Scientist: The target is the bacterial magnesium and cobalt efflux protein CorC: MSSSSGEIEDEYDEEEDIDFRQLSRHTWTVRALASIEDFNDAFDTHFSDEEVDTIGGLVMQAFGHLPARGESIDIDGYQFKVAMADSRRIIQVHVKLPDDAPQPKLEE

The starting nanobody, numbered sequentially, is: QVQLVESGGGLVQPGGSLRLSCAASGSTSRIILMGWYRQAPGEQRESVASMDKRGTTNYADSVKGRFTISRDNAKNTVALQMNSLKPEDTAVYYCHALHIYGNGLEDYWGQGTQVTVSS

Here is the predicted structure of the unmutated complex.
């Protein structure tokens, strides 16, 4: 007797497709491809998307270079730490919210 | 889209100097690094000098102290002052830019300009 489908057993794809996942009370994982607009809506922020469109782009613009894993930078009180990157792009960041920031509201 | 236009190559005797210039146009606000690569016949293209948006420079060991990269942000240009030129500096020199695209970087290249150092 076996489970009917091996493709269904690969749940990683569904959870790995979300842009924002909470790690702790004030720390979130954020996909670098997440749009700045979606981040602003979720986190009630006002980061500009006039020159770059994604959180990865925002972080690279703030650094002025492609940061390595483990580098961090503060943008308006939010700390962005590079969690995953390769030689050409940022894949994921961890965002630490300011202590007095409102808790994000995830869209349904 | 970024377009890069180079100038300043030519023939020079050993010990001479040349100044290369590269002008960027298009979506230049997303450029985070500009620089120069070179390629001699039968060799791999190699980095010569670069400058990032903060003004941090990097040079190949073989050109340190002889070459100087500089930038004019108002004109979106980068220049390479090449002094004390040697025959081994003979190559096609390419302007290069790194440009933010999505969550990563894209390369842009100029057409190249020939530098020949020969007695």
């Amino acid at each position: 007797m076996s489970s009917s489908s091996g493709e269904i057993e690969d749940e990683y794809d569904e959870e790995e497709d979300i842009d924002f996942r909470q790690l702790s009370r004030h720390t979130w994982t954020v996909r670098a491809l997440a749009s700045i607009e979606d981040f602003n809506d979720a986190f009630d922020t006002h980061f500009s998307d006039e020159e770059v469109d994604t959180i990865g782009g925002l972080v690279m613009q703030a650094f002025g270079h492609l940061p390595a894993r483990g580098e961090s930078i503060d943008i308006d009180g939010y700390q962005f730490k590079v969690a995953m990157a390769d030689s050409r792009r940022i894949i994921q960041v961890h965002v630490k919210l300011p202590d007095d920031a409102p808790q994000p509201k995830l869209e349904e | 889209q970024v377009q890069l236009v180079e100038s300043g190559g030519g023939l020079v005797q050993p010990g001479g100097s040349l100044r290369l210039s590269c002008a960027a146009s298009g979506s230049t606000s997303r450029i985070i690094l500009m620089g120069w690569y070179r390629q001699a016949p039968g060799e791999q293209r190699e980095s010569v000098a670069s400058m990032d948006k903060r003004g941090t420079t990097n040079y190949a060991d073989s050109v340190k102290g002889r070459f100087t990269i500089s930038r004019d942000n108002a004109k979106n240009t980068v220049a390479l002052q090449m002094n004390s030129l040697k025959p081994e500096d003979t190559a096609v020199y390419y302007c290069h830019a790194l440009h933010i695209y999505g969550n990563g970087l894209e390369d842009y290249w100029g057409q190249g300009t020939q530098v020949t150092v020969s007695s």

Colleague: Every structure and effect here comes from a computed prediction of the interface, not from measurement.

Scientist: The first trial changes the binder by Ser29Tyr+Asp52Leu. The old residues only graze target Glu51 and Gly64, respectively. What happens?

Colleague: Predicted binding is much weaker. No reliable pose emerges, and such faint contacts don't explain the loss.

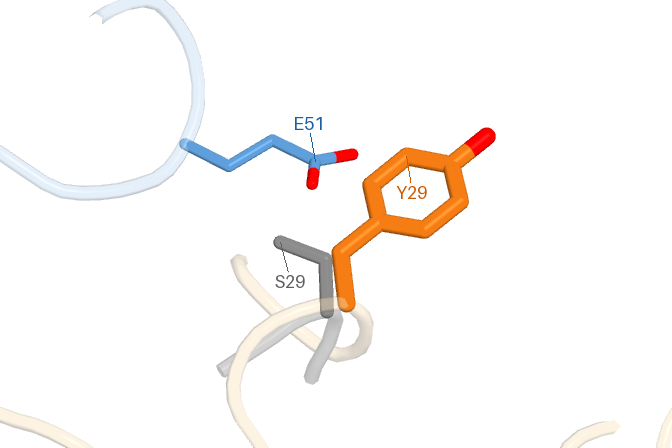
Ser29Tyr near target Glu51, with the old side chain gray, the new one orange and target residues blue. Dashes in these pictures mark polar contacts in a single prediction; the discussion ignores those that don't recur across predictions.

Scientist: What about Ile100Val+Asn103Asp+Gly104Asn in CDR3? Ile100 rests against target Val52, Met60 and Gln61, Asn103 hydrogen-bonds to target Ile90's backbone, and Gly104 makes little contact.

Colleague: It is strongly disfavored, with no dependable placement. Valine may fill less space, and aspartate cannot donate asparagine's side-chain hydrogen bond.

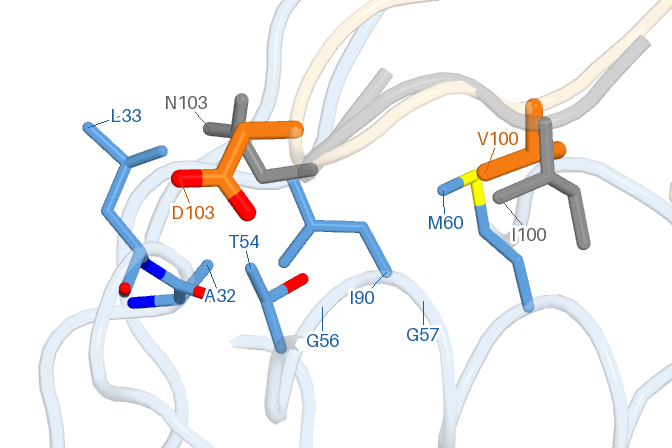
Asn103Asp and Ile100Val overlaid on the earlier pose, near target Leu33, Met60 and Ile90.

Scientist: And Arg30Leu+Leu98Lys+Leu105Lys? Arg30 hydrogen-bonds to target Glu51's backbone, Leu98 brushes target Arg88, and Leu105 lies against target Met60 and Leu66.

Colleague: This is expected to hurt badly, and the pose is uncertain. Lysine probably suits neither that hydrophobic patch nor the positive Arg88.

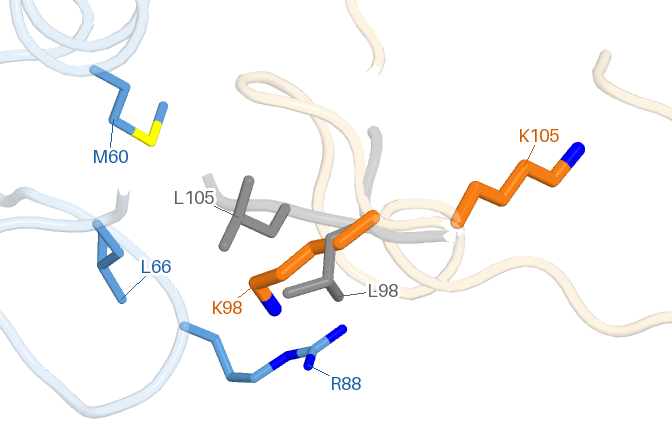
Leu105Lys and Leu98Lys overlaid on the earlier pose, near target Met60, Leu66 and Arg88.

Scientist: How does Leu98Ile+Ile100Leu fare, reshaping the side chains beside target Arg88 and Met60?

Colleague: Predicted affinity falls sharply, without a trustworthy pose. Both remain hydrophobic, so shape may matter, perhaps most at the more engaged position 100.

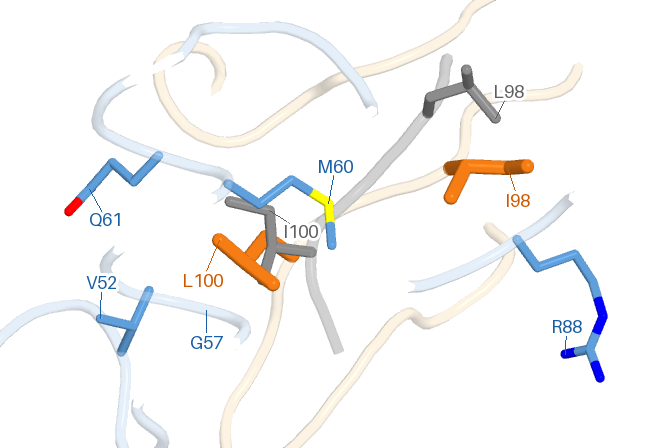
Ile100Leu and Leu98Ile with target Val52, Met60, Gln61 and Arg88.

Scientist: Next is Asn103Tyr+Glu106Asp+Asp107Gln. Asn103 also touches target Ala32 and Leu33, while Glu106 skims target Arg88 and Asp107 forms a salt bridge with it.

Colleague: The calculation heavily disfavors it and cannot place the binder confidently. Tyrosine may crowd its site, and neutral glutamine cannot keep the salt bridge.

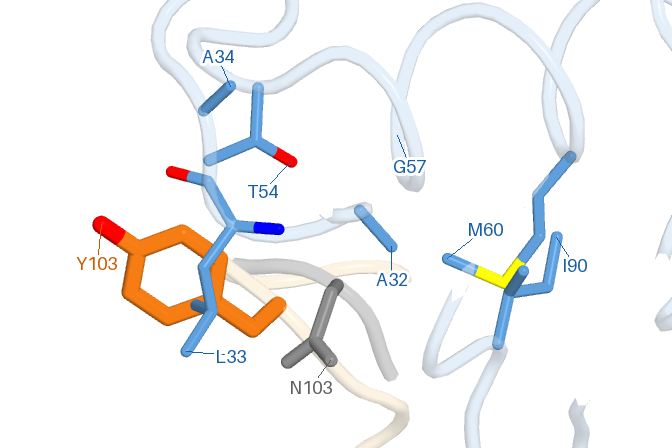
Asn103Tyr overlaid on the earlier pose, near target Ala32, Leu33 and Ile90.

Scientist: What of Arg30Gly+Ile32Leu+Arg54His, in CDR1 and CDR2? Arg30 bonds to target Glu51, Ile32 touches target His65, and Arg54 hydrogen-bonds to that histidine.

Colleague: Predicted binding is weaker. Leu32 meets target Gly64 and His65, and His54 bonds to target Phe63's backbone, but Gly30 holds no lasting contact, which may be the cost.

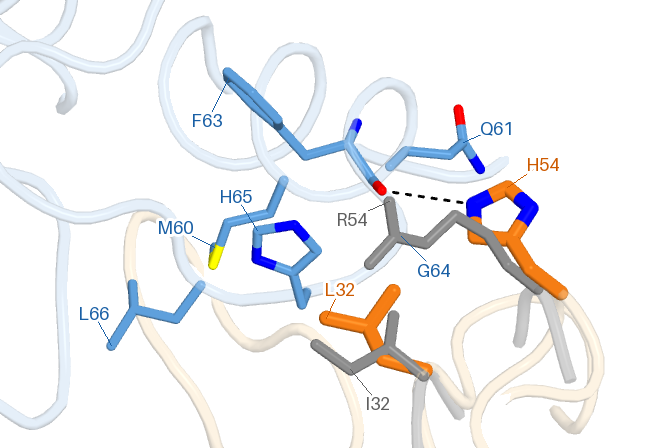
Ile32Leu and Arg54His with target Phe63, Gly64 and His65.

Scientist: And Leu98His+Gly102Ala+Asp107Asn? Gly102's backbone hydrogen-bonds to target Thr54, and the other two meet target Arg88.

Colleague: It is expected to reduce affinity greatly, leaving the pose unresolved. Losing the salt bridge or glycine's backbone freedom could be responsible.

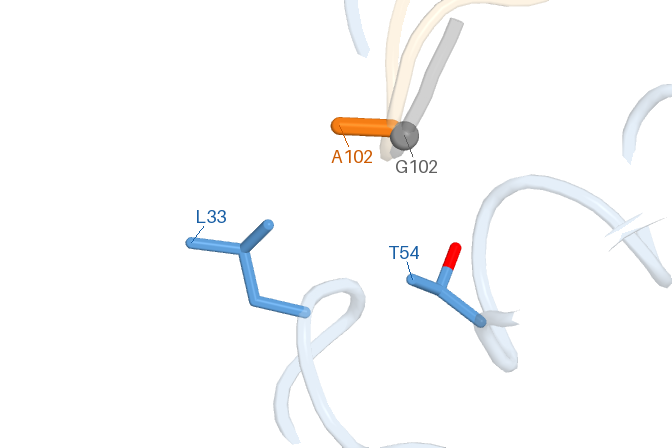
Gly102Ala with target Leu33 and Thr54.

Scientist: Ile32Thr+Asp52Pro+Asn103Arg replaces residues next to target His65, Gly64 and Ile90, respectively. What follows?

Colleague: Much weaker predicted binding, with no clear placement. Proline may distort CDR2, and arginine may be too long for asparagine's site.

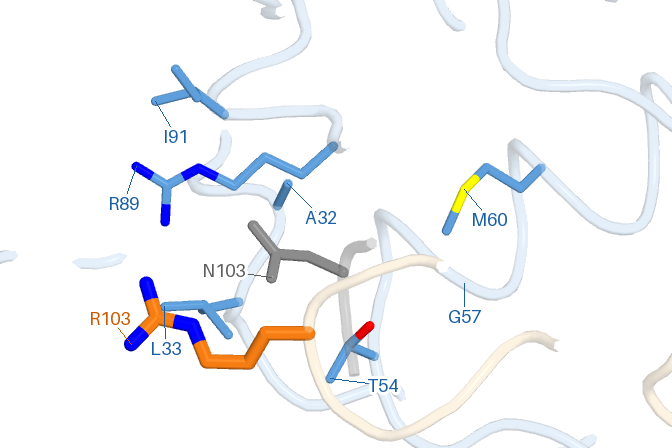
Asn103Arg overlaid on the earlier pose, near target Ala32, Leu33 and Arg89.

Scientist: What about Asp52His+Lys53Tyr+Gly104Tyr? The first two lightly touch target Gly64, and Gly104 grazes target Met60, Arg88 and Arg89.

Colleague: This is strongly disfavored, and the geometry is unreliable. The added rings may not fit.

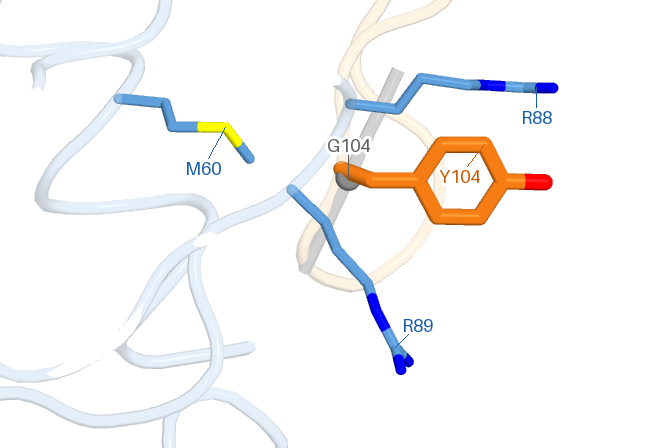
Gly104Tyr with target Met60, Arg88 and Arg89.

Scientist: Still from the starting design, what does Lys53Leu+Leu105Ile do? Lys53 brushes target Gly64, and Leu105 covers target Met60 and Leu66.

Colleague: Predicted binding is stronger, making this the best design so far. Leu53 settles against target Gly64, and Arg54 now engages target Phe63. Ile105 trades packing against target Met60 for Arg88, keeping its backbone hydrogen bonds. Closer CDR2 packing may explain the gain, though neither change is isolated.

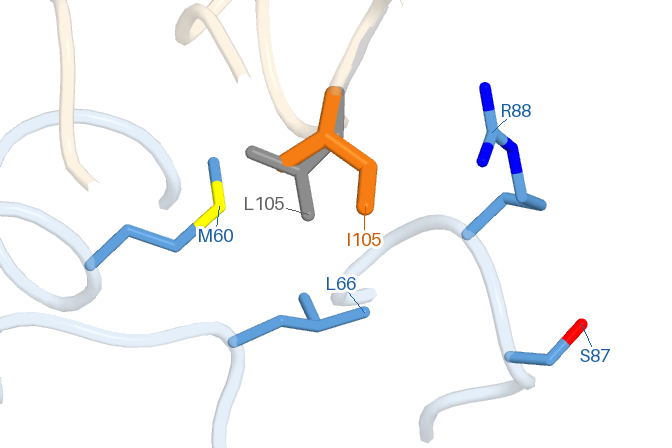
Leu105Ile with target Met60, Leu66 and Arg88.

Scientist: From there, how is Arg30Gly+Arg54His+Ile105Leu? Arg30 bonds to the target backbone at Glu51, and Arg54 at Ala62 and Phe63. Ile105 touches target Leu66 and Arg88.

Colleague: It is expected to hurt considerably. His54 keeps the bonds but loses packing against target Phe63, Leu105 regains target Met60, and Gly30 disengages. Removing both arginines has now been disfavored twice, perhaps because their reach or charge suits this acidic target.

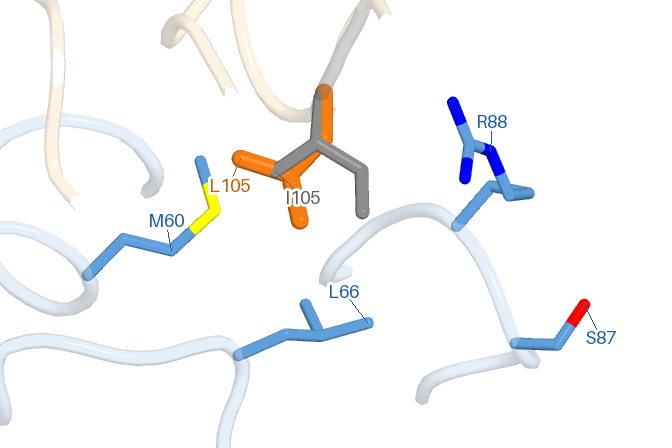
Ile105Leu with target Met60, Leu66 and Arg88.

Scientist: And Arg54Leu+Ile100Leu+Gly102Ser, at the contacts with target Phe63, Met60 and Thr54?

Colleague: Predicted affinity drops steeply, with no credible pose. Leucine's side chain cannot hydrogen-bond like Arg54's, and the CDR3 changes may again disturb a close fit.

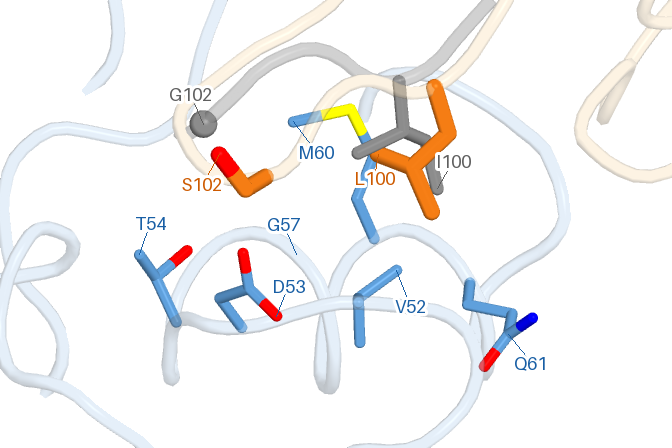
Ile100Leu and Gly102Ser with target Val52, Thr54 and Met60.

Scientist: Arg54Gln+Ile100Pro+Gly104Lys alters two of those positions, plus the glycine near target Arg89. How does it do?

Colleague: The calculation strongly disfavors it. Gln54 bonds to target Phe63's backbone and Lys104 leans on target Arg89, but Pro100 retains only target Met60. Lost packing and neighboring positive charges are plausible causes.

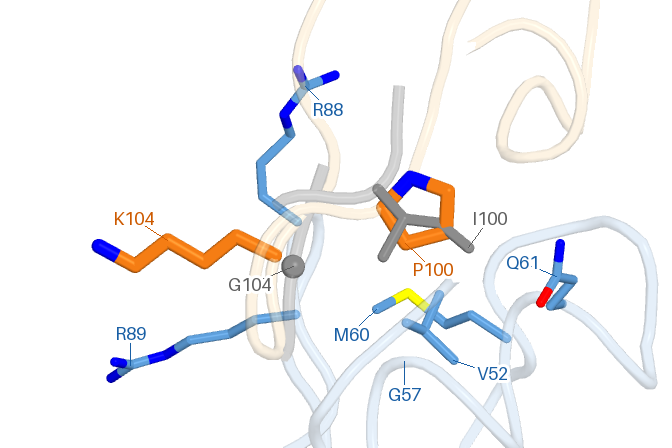
Ile100Pro and Gly104Lys with target Val52, Met60, Gln61 and Arg89.

Scientist: What about Ile32Leu+Leu98Ser+Ile105Leu? Ile32 touches target His65, Leu98 now lacks a stable contact, and Ile105 meets target Leu66 and Arg88.

Colleague: This is expected to enhance affinity and becomes the best design so far. Leu32 spans target Met60, Gly64 and His65, Leu105 returns to Met60, and Ser98 stays unengaged. Binder Asp52 gains a hydrogen bond to target His65, and Leu53 a backbone bond to target Gly64. Leucines flanking the hydrophobic methionine may help, which would suggest that their earlier setbacks came from accompanying changes.

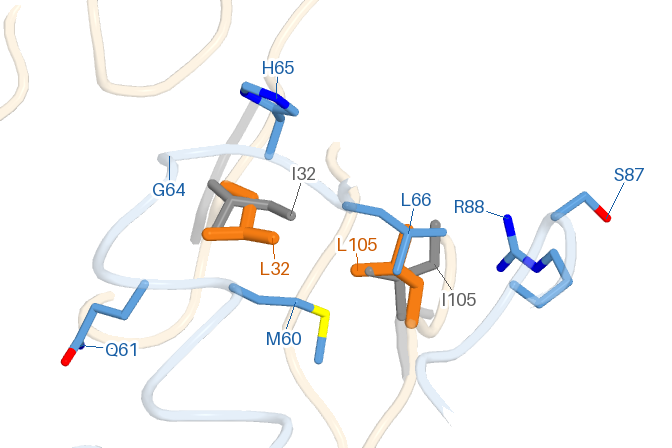
Ile105Leu and Ile32Leu with target Met60, Gly64, His65 and Leu66.

Scientist: Next is Arg54His+His99Lys+Gly104Ala. Arg54 holds target Ala62 and Phe63, His99 has no persistent contact, and Gly104 skims target Arg89.

Colleague: The calculation favors it, so all three carry forward. His54 bonds to the target backbone at Gln61 and Ala62 and rests against Gly64. Ala104 meets target Arg89, perhaps filling a small gap, while Lys99 makes no steady contact. No single change can take credit, but His54's earlier losses may owe more to Arg30Gly, which accompanied it both times.

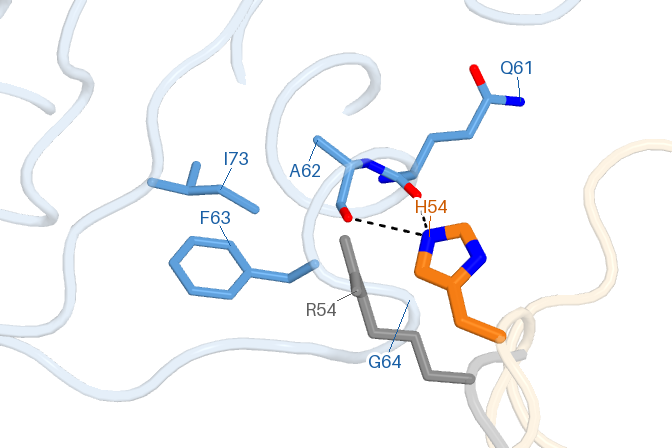
Arg54His with target Gln61, Ala62, Phe63 and Gly64.

Scientist: And Ile100Pro+Ala104Leu? Ile100 sits against target Val52, Met60 and Gln61, and Ala104 against target Arg89.

Colleague: Predicted binding is far weaker. Pro100 loses target Gln61. Leu104 touches target Arg88 and Arg89, but Arg88 loses its salt bridge to binder Asp107 and a hydrogen bond to binder Leu105. Leucine's bulk may displace that arginine, or proline may bend the loop.

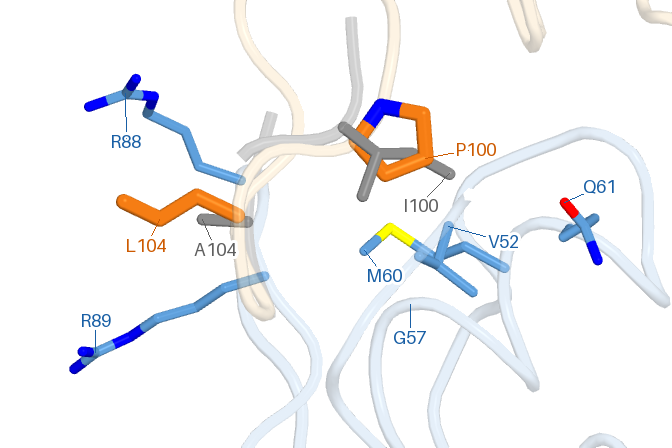
Ile100Pro and Ala104Leu with target Met60, Gln61, Arg88 and Arg89.

Scientist: What does Leu32Gln+Leu53His do? Leu32 covers target Met60, Gly64 and His65, and Leu53 contacts target Gln61 and Gly64.

Colleague: It is expected to reduce affinity severely, and no convincing pose appears. This patch probably prefers nonpolar partners.

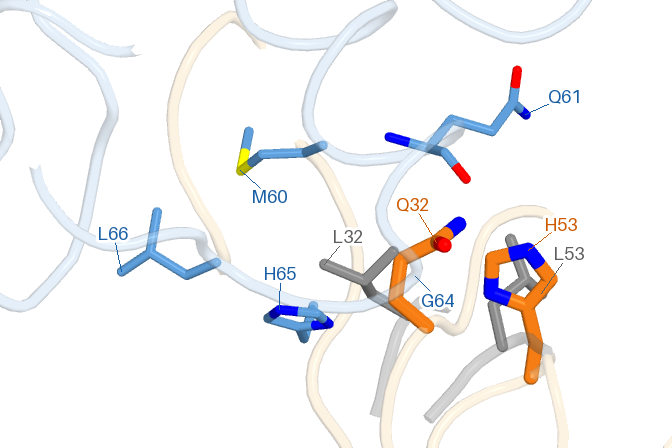
Leu32Gln and Leu53His with target Met60, Gln61, Gly64 and His65.

Scientist: Which design is best overall?

Colleague: The one carrying Ile32Leu+Lys53Leu+Arg54His+Leu98Ser+His99Lys+Gly104Ala, with a confidently modelled interface and much stronger predicted binding than the start: QVQLVESGGGLVQPGGSLRLSCAASGSTSRILLMGWYRQAPGEQRESVASMDLHGTTNYADSVKGRFTISRDNAKNTVALQMNSLKPEDTAVYYCHASKIYGNALEDYWGQGTQVTVSS

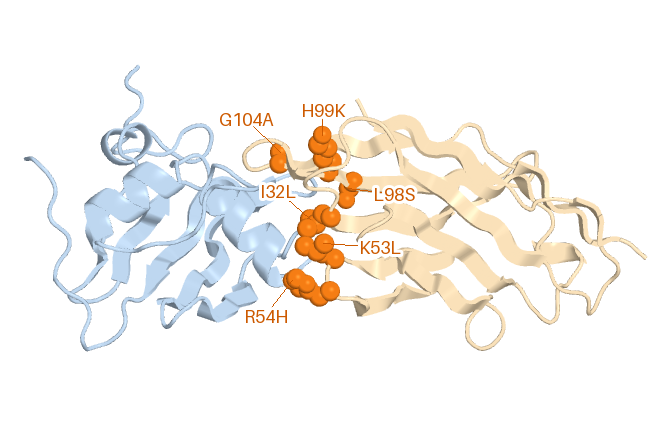
The final complex, with the target pale blue, the binder pale orange and side chains that differ from the start as orange spheres.

Scientist: So what does this target want from a binder?

Colleague: The changes came in groups, so individual preferences are inferences. The predictions favor aliphatic side chains around the target's stretch from Met60 to Leu66, supplied by binder Leu32, Leu53, Ile100 and Leu105, with isoleucine also tolerated at 105.

Around that core, they favor polar anchors: binder Asp52 to target His65, His54 to the target helix backbone, Asn103 to target Ile90's backbone, and Asp107 to target Arg88. They also favor keeping the binder's long Arg30 near target Glu51, glycine at 102, and a small residue such as alanine at 104.

In the binder, the predictions argue against reshaping Ile100, replacing Arg30 or Asn103, neutralizing Asp107, putting large side chains at 104, or swapping the leucines at 32, 53 and 105 for polar residues.